Interviewer: This site on a bacterial NAD(P)H-dependent oxidoreductase mixes exposed aromatic rings, charges of both signs and loops with backbone available for hydrogen bonding. How can a 91-residue minibinder satisfy them all?

The target is: MTTSPGTLLEALRWRYATKAFDAGRTIPDDLWQTLEDTLVLTPSSYGLQPWRFLVIRDAALKAELRPHSWNQSQITDASHLVVLLARRRIESRDLDRLIDATAGARGLDPATLDGYKQMMAKDLIDGPRSATIDRWASNQVYIALGNLMTAAALLGIDTCPIEGFSPPDYDRILGLEDSDYRSCVVCPCGYRSADDRYASLAKVRYDHAELIERR

The starting binder is: GVLEKLSNGLKLVVMKDILADEVFVVVLNEKNQILAASNAESDKEEDIKKAYENVKPQAEKLQKKIEELGDDEEKIAKLLEKYSSGFGQIE

Modelled complex:
Amino acid sequence: MTTSPGTLLEALRWRYATKAFDAGRTIPDDLWQTLEDTLVLTPSSYGLQPWRFLVIRDAALKAELRPHSWNQSQITDASHLVVLLARRRIESRDLDRLIDATAGARGLDPATLDGYKQMMAKDLIDGPRSATIDRWASNQVYIALGNLMTAAALLGIDTCPIEGFSPPDYDRILGLEDSDYRSCVVCPCGYRSADDRYASLAKVRYDHAELIERR
Amino acid sequence: GVLEKLSNGLKLVVMKDILADEVFVVVLNEKNQILAASNAESDKEEDIKKAYENVKPQAEKLQKKIEELGDDEEKIAKLLEKYSSGFGQIE
Repeated sequence: MTTSPGTLLEALRWRYATKAFDAGRTIPDDLWQTLEDTLVLTPSSYGLQPWRFLVIRDAALKAELRPHSWNQSQITDASHLVVLLARRRIESRDLDRLIDATAGARGLDPATLDGYKQMMAKDLIDGPRSATIDRWASNQVYIALGNLMTAAALLGIDTCPIEGFSPPDYDRILGLEDSDYRSCVVCPCGYRSADDRYASLAKVRYDHAELIERR
Repeated sequence: GVLEKLSNGLKLVVMKDILADEVFVVVLNEKNQILAASNAESDKEEDIKKAYENVKPQAEKLQKKIEELGDDEEKIAKLLEKYSSGFGQIE
């Protein structure tokens, strides 16, 4: 099962960081379900899935978040707002949960996965990466963000991932301060406004030869 | 962008995106660390002031936290990472 290379590249050229959304257009529920499934199907290191995704449609909540996103109109005007959350920490109980889920899904005795658990623990809990685990978790969330943007583009849906926001204020408003999760990156999803002058600008990318080196 | 020094020791930079007809207000401290930013409705003085007032509490709170850390550059960098979302959208 494949899509054409031309279809993929057309979608990637067609999308951009949407500067203005049409507040009168809503993503149909079936397409939105497909995007949610895309987020869930995202690969992660070890399969640990150190994320959650908040899907926000409520206008009042969007309005409360917008001042903490530099008043960017995409926050209120997009059909759906995704706040991509990352784990604050990874602990042994998280590894146990993954082991149990893996054993259940594959019909295995959990004990056969003890080596896998020990490898994860040595890397993420008992080794140097534990000191920067928040960075590791953010890296995983950005895989999901990339997956979402590409899937949306293939479905004709506009996105504008935003790093220009206040994570502590989002965490307070969204009730995350005492949770295992923090706001990592925000992604408005919807349909571009006809007034968005950026829609017609040439995409700026460095030359293929500058970015791609074959060895 | 137009730089304005404020009475509380912070600096205000006004940036205009002529193509999008958008105006941004960026609040900096003396070390040019970004404390807050906001869109403004126009580049008129009253709209710039309104945009600054909307984010002033956030900027002052972050600056106070920086000052409480003194010259502990590692802790300041960690603090700023939590707030250093930049201006950005992912292009």

Designer: Its tail, residues 88 to 91, hydrogen-bonds to the target's P161, E163 and G164 and reaches the target's K19. A binder strand lies against the target's W70 and N71, and a loop covers its Y198. All structures and binding changes here are a computer model's predictions, with no measurement behind them.

Interviewer: What do the binder mutations N39A, I90Y and E91Q do?

Designer: They are predicted to weaken binding. The variant has no reliable pose, so its contacts are unknown. Glutamine cannot keep E91's salt bridge to the target's K19, and tyrosine may crowd the spot where I90 rests on the target's P161 and E163. The starting design stays.

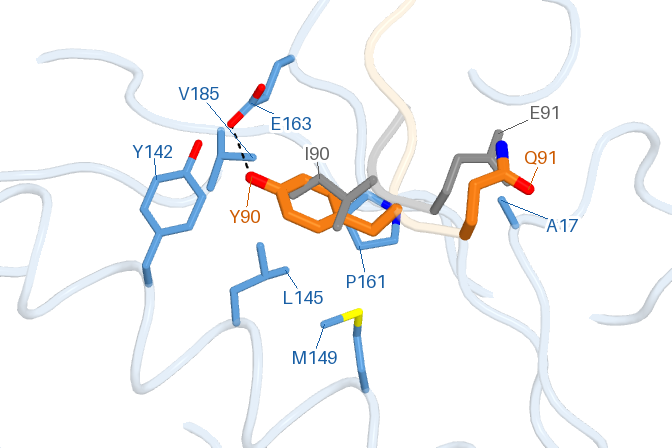
I90Y and E91Q near the target's Y142, P161 and E163, with old side chains gray, new ones orange and target residues blue. The close-ups each come from a single predicted structure, whose polar contacts are dashed; the discussion ignores those that don't recur across predictions.

Interviewer: And A20V, Y83K and E91Y?

Designer: Predicted binding is reduced, again without a trustworthy pose, so none is kept. The charge at 91 disappears once more, as does the helix 2 ring that lay on the target's P168. Either loss could matter, as could extra bulk beside the target's Y198.

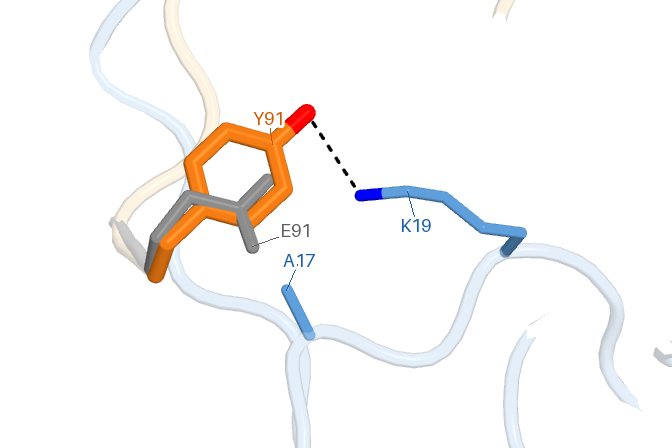
E91Y beside the target's A17 and K19.

Interviewer: What about L19R, A20S and A37G?

Designer: These are predicted to strengthen binding, and the variant becomes the best design so far. In the binder's loop, R19 gives up leucine's packing on the target's R197 and Y198, while S20 stays against Y198 and adds a backbone hydrogen bond. G37 only grazes the target's W70, but the binder's F24 now meets that ring, and its E22 forms a salt bridge with the target's K19. The binder's D17 and S85 lose hydrogen bonds. The smaller residue at 37 may let the binder settle differently, though no mutation is isolated.

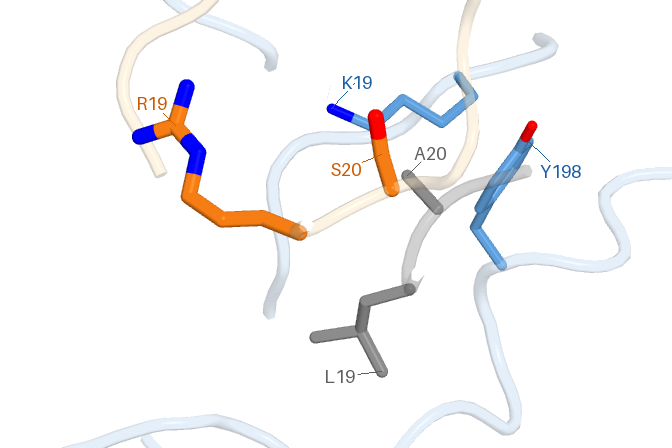
L19R and A20S near the target's K19 and Y198, with the old binder laid onto the new pose.

Interviewer: How does that design respond to S38V and E41P?

Designer: Predicted binding is greatly reduced, no dependable pose emerges, and both are dropped. Valine lacks the hydroxyl that S38 offered the target's N71. E41 had no steady contact, but proline could distort its loop.

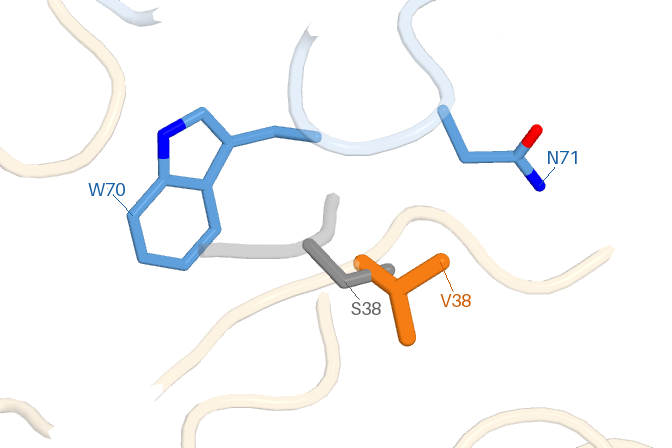
S38V beside the target's W70 and N71.

Interviewer: What happens with G37N and Q58H?

Designer: The pair is predicted to weaken binding sharply and is discarded. G37 on strand 4 and Q58 on helix 1 only brushed the target's W70 and P67, respectively. Asparagine may not fit where glycine sat, but the pose is too uncertain to say.

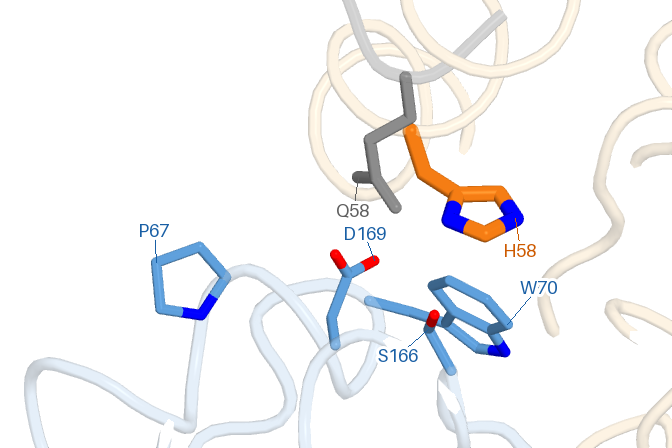
Q58H near the target's P67, W70, S166 and D169.

Interviewer: And N54H, K61N and Y83V?

Designer: Predicted binding is much reduced, with no credible pose, so the best design so far stands. N54 hardly reached the target's N71. K61, also on helix 1, paired with the target's D169 while sitting near its positive R172, so asparagine removes both an attraction and a repulsion. Valine at 83 offers the target's P168 less surface.

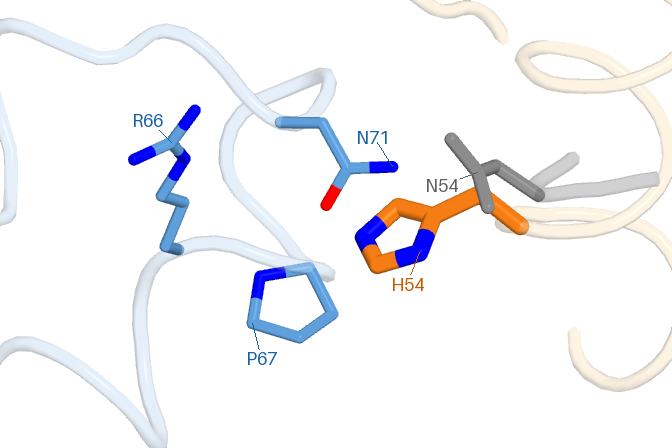
N54H near the target's R66, P67 and N71, with the variant laid onto the earlier design's pose.

Interviewer: What do N39K and Q89N bring?

Designer: They are predicted to strengthen binding greatly, and both carry forward. K39 keeps the backbone hydrogen bond to the target's W70, which needs no particular side chain. N89 retains glutamine's hydrogen bonds to the target's K19 and Q72, still lies against its C160, and adds a bond to its Q74. The shorter amide plausibly fits this polar cluster better, although lysine may contribute too.

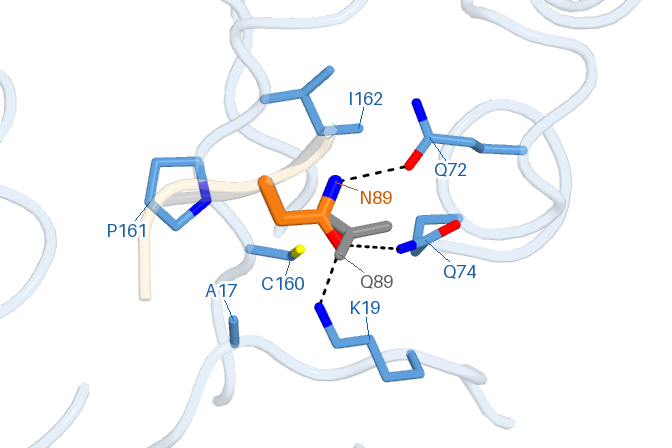
Q89N among the target's K19, Q72, Q74 and C160.

Interviewer: Further along the tail, what about I90V and E91R?

Designer: Predicted binding is greatly reduced, and neither stays. V90 preserves isoleucine's contacts with the target's P161 and E163. R91 keeps a backbone bond to the target's R205 but puts a positive charge beside its K19, where the salt bridge was. The binder's N89 also loses the target's Q74. Charge reversal is the likeliest cause, consistent with both earlier replacements of E91.

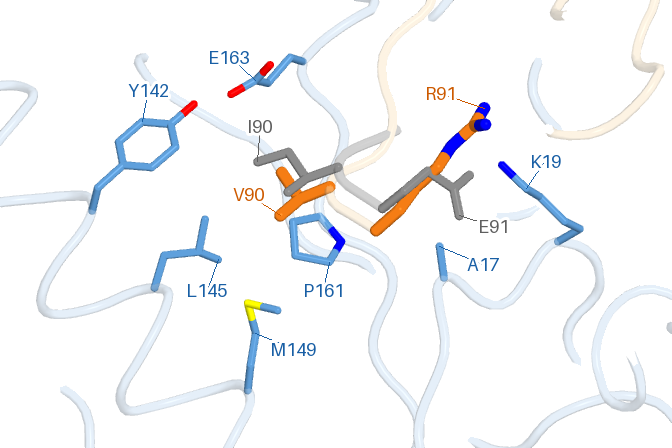
I90V and E91R near the target's K19, P161 and E163.

Interviewer: How do Q33R, A36Q and Q58L fare?

Designer: Predicted binding is improved, making this the best design so far. Alanine at 36, on strand 4, scarcely touched the target's W70, whereas glutamine reaches a hydrogen bond with its D169. L58 skims the target's P67 and H68, and position 33 has no steady contact before or after. The new bond is the most visible explanation, though the three came together.

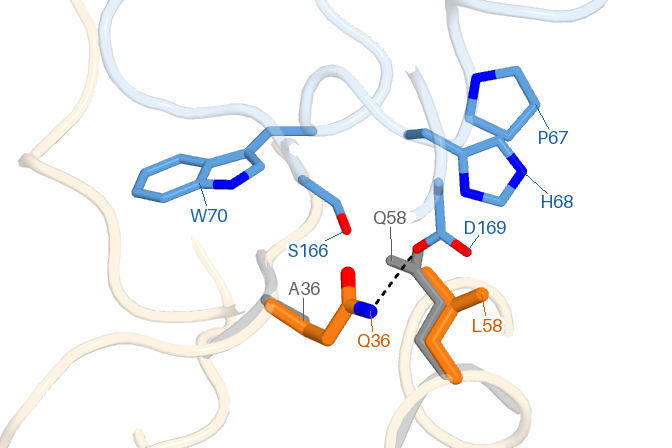
A36Q and Q58L near the target's P67, H68, W70 and D169.

Interviewer: What about S20V, L58R and Y83K?

Designer: They are predicted to weaken binding greatly and are set aside. V20 touches the target's K19 as well as Y198, R58 bonds to the backbone of its P67, and K83 still lies on its P168. Those contacts don't explain the loss. Lysine may simply be a poor substitute for a ring against proline.

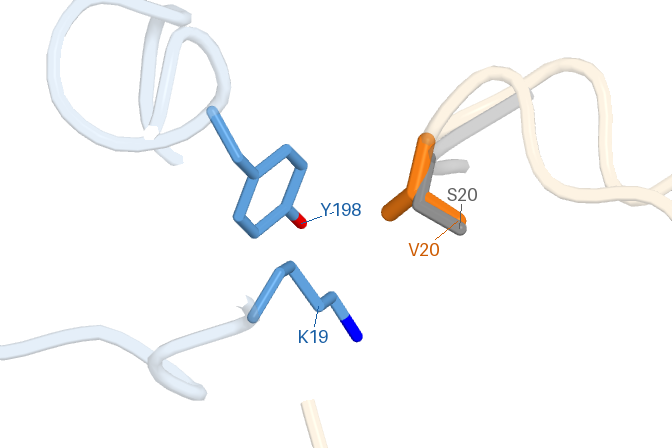
S20V beside the target's K19 and Y198.

Interviewer: And S20Q, F24L and K61W?

Designer: Predicted binding is strongly reduced, so none is adopted. Q20 trades packing on the target's Y198 for a backbone bond, L24 offers its W70 a smaller surface, and W61 makes no steady contact. The binder's E41 gains a salt bridge to the target's R66, but the binder's E22 and Q36 lose the target's K19 and D169. Removing the repulsion between the binder's K61 and the target's R172 apparently cannot compensate.

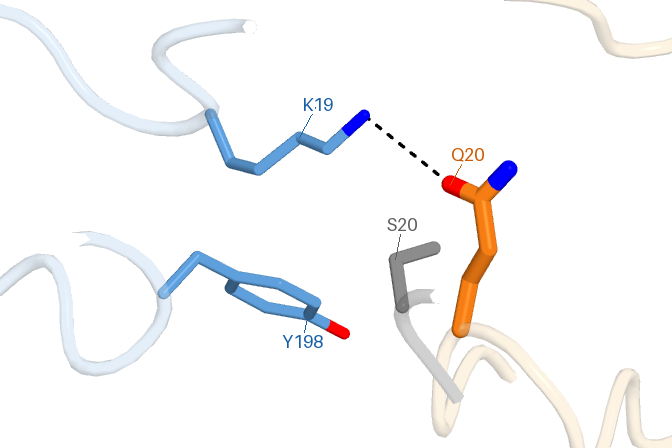
S20Q beside the target's K19 and Y198.

Interviewer: What happens with S20I, G37I and F87M?

Designer: This set is predicted to weaken binding markedly and is not kept. I20 adds contact with the target's L201, I37 presses on its W70, and M87 replaces phenylalanine against that ring. Yet the binder's V26 leaves W70, and its E22 loses the salt bridge. I infer that added bulk displaces neighboring contacts.

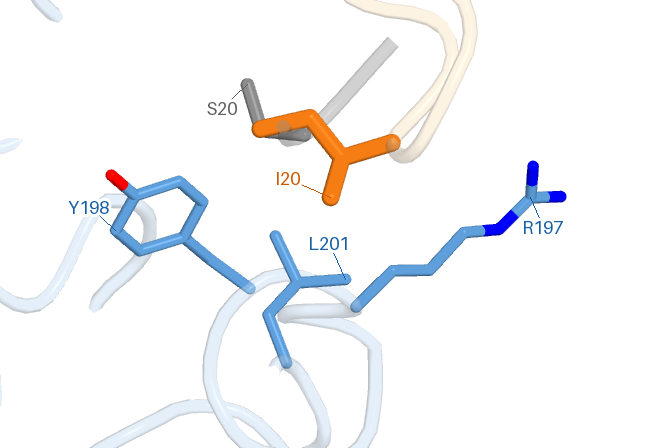
S20I near the target's R197, Y198 and L201, with the old binder laid onto the new pose.

Interviewer: How about G37V, G86R and N89V?

Designer: Predicted binding is greatly reduced, and all are dropped. V89 still touches the target's C160 but cannot make asparagine's hydrogen bonds. V37 meets the target's W70 while the binder's V26 and I34 lose it, again suggesting crowding. R86, in the loop before the tail, gains a bond to the target's Y142, but the binder's Q36 loses the target's D169.

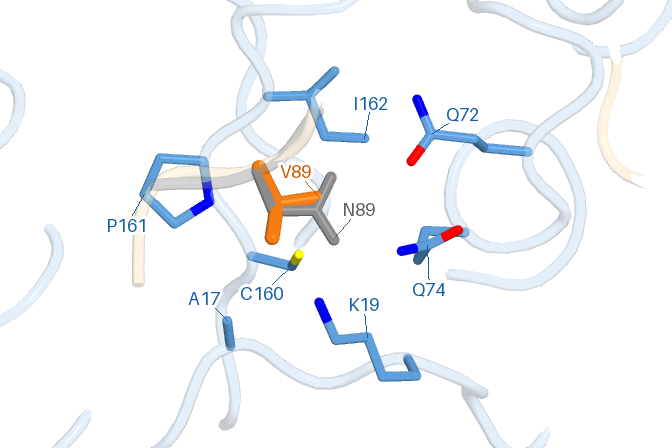
N89V among the target's K19, Q72, Q74 and C160.

Interviewer: What do D21F, E22K and G86E do?

Designer: They are predicted to weaken binding substantially, so the design is unchanged. On strand 3, K22 forfeits the salt bridge to the target's K19, as expected from a charge reversal. F21 finds no steady partner, and E86, like glycine, only grazes the target. The binder's Q36 and S38 also lose their hydrogen bonds, suggesting a wider shift.

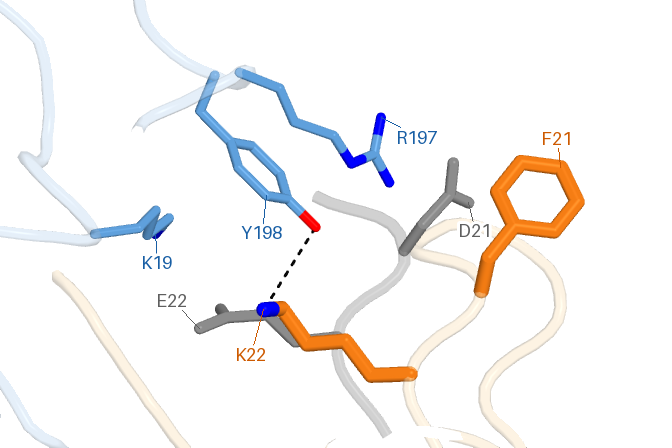
E22K and D21F near the target's K19, R197 and Y198.

Interviewer: And S20D, E22D and F87D?

Designer: Predicted binding is far weaker, and none carries forward. D22 keeps its charge but loses the target's K19, perhaps because it is too short. D20 exchanges packing on the target's Y198 for a backbone bond to its R197, and D87 leaves its W70 for Q72. The binder's S84 and G86 gain bonds to W70, while its Q36, S38 and Y83 lose their partners.

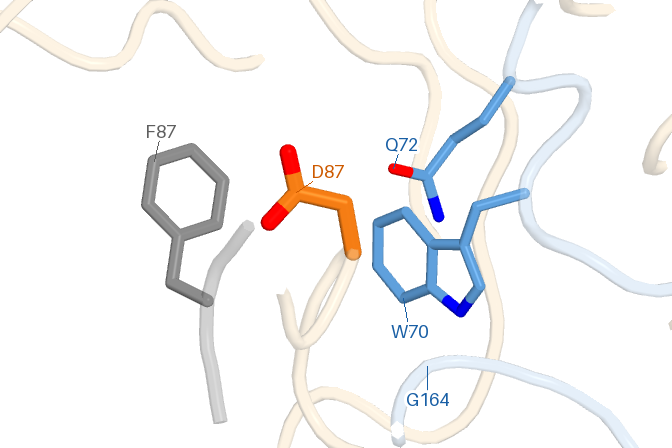
F87D near the target's W70, Q72 and G164, with the old binder laid onto the new pose.

Interviewer: What about G88F, N89Q and I90E?

Designer: These are predicted to weaken binding greatly and are dropped. F88 loses glycine's backbone bonds to the target's E163 and G164. Q89 gives up the target's Q72 and Q74, E90 moves from its Y142 and P161 to Y198, and the binder's E91 loses its salt bridge. The tail seems dislodged. Glutamine at 89 was accommodated in the starting design, so its neighbors are the likelier cause.

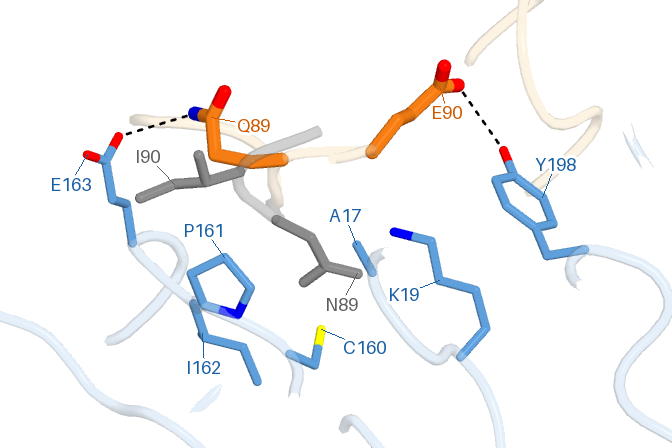
N89Q and I90E near the target's K19, P161, E163 and Y198.

Interviewer: Which design is best overall?

Designer: The one carrying L19R, A20S, Q33R, A36Q, A37G, N39K, Q58L and Q89N. Its modelled interface is confident, and predicted binding is greatly improved over the start.

Its sequence is: GVLEKLSNGLKLVVMKDIRSDEVFVVVLNEKNRILQGSKAESDKEEDIKKAYENVKPLAEKLQKKIEELGDDEEKIAKLLEKYSSGFGNIE

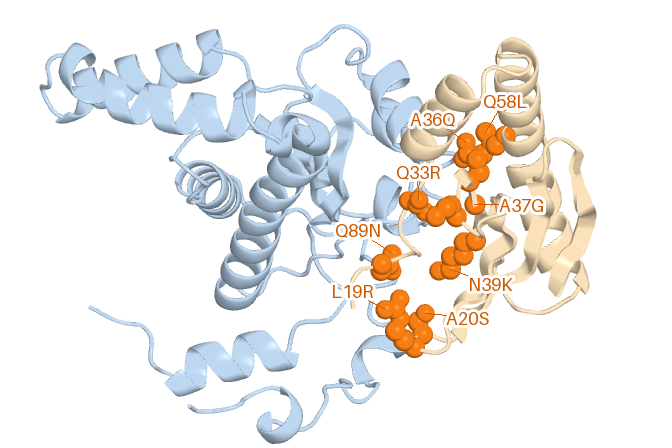
The final complex, with the target pale blue, the binder pale orange and side chains that differ from the start as orange spheres.

Interviewer: So what does this target want from a binder?

Designer: Since mutations always came in groups, each preference is an inference. The predictions favor a tail with glycine at 88 and isoleucine at 90 pairing with the target's backbone, and asparagine at 89 bonding to its K19, Q72 and Q74. They favor glutamates at binder positions 22 and 91 for that same lysine.

Around the target's W70, they favor the binder's hydrophobic F24, V26, I34 and F87, with glycine at 37 leaving room and K39 supplying a backbone bond. The binder's Q36 and S38 suit the target's D169 and N71, while its Y83 and small S20 suit the target's P168 and Y198. They disfavor positive charge facing the target's K19, bulk at binder positions 20, 37 and 88, and new contacts that come at the expense of established ones.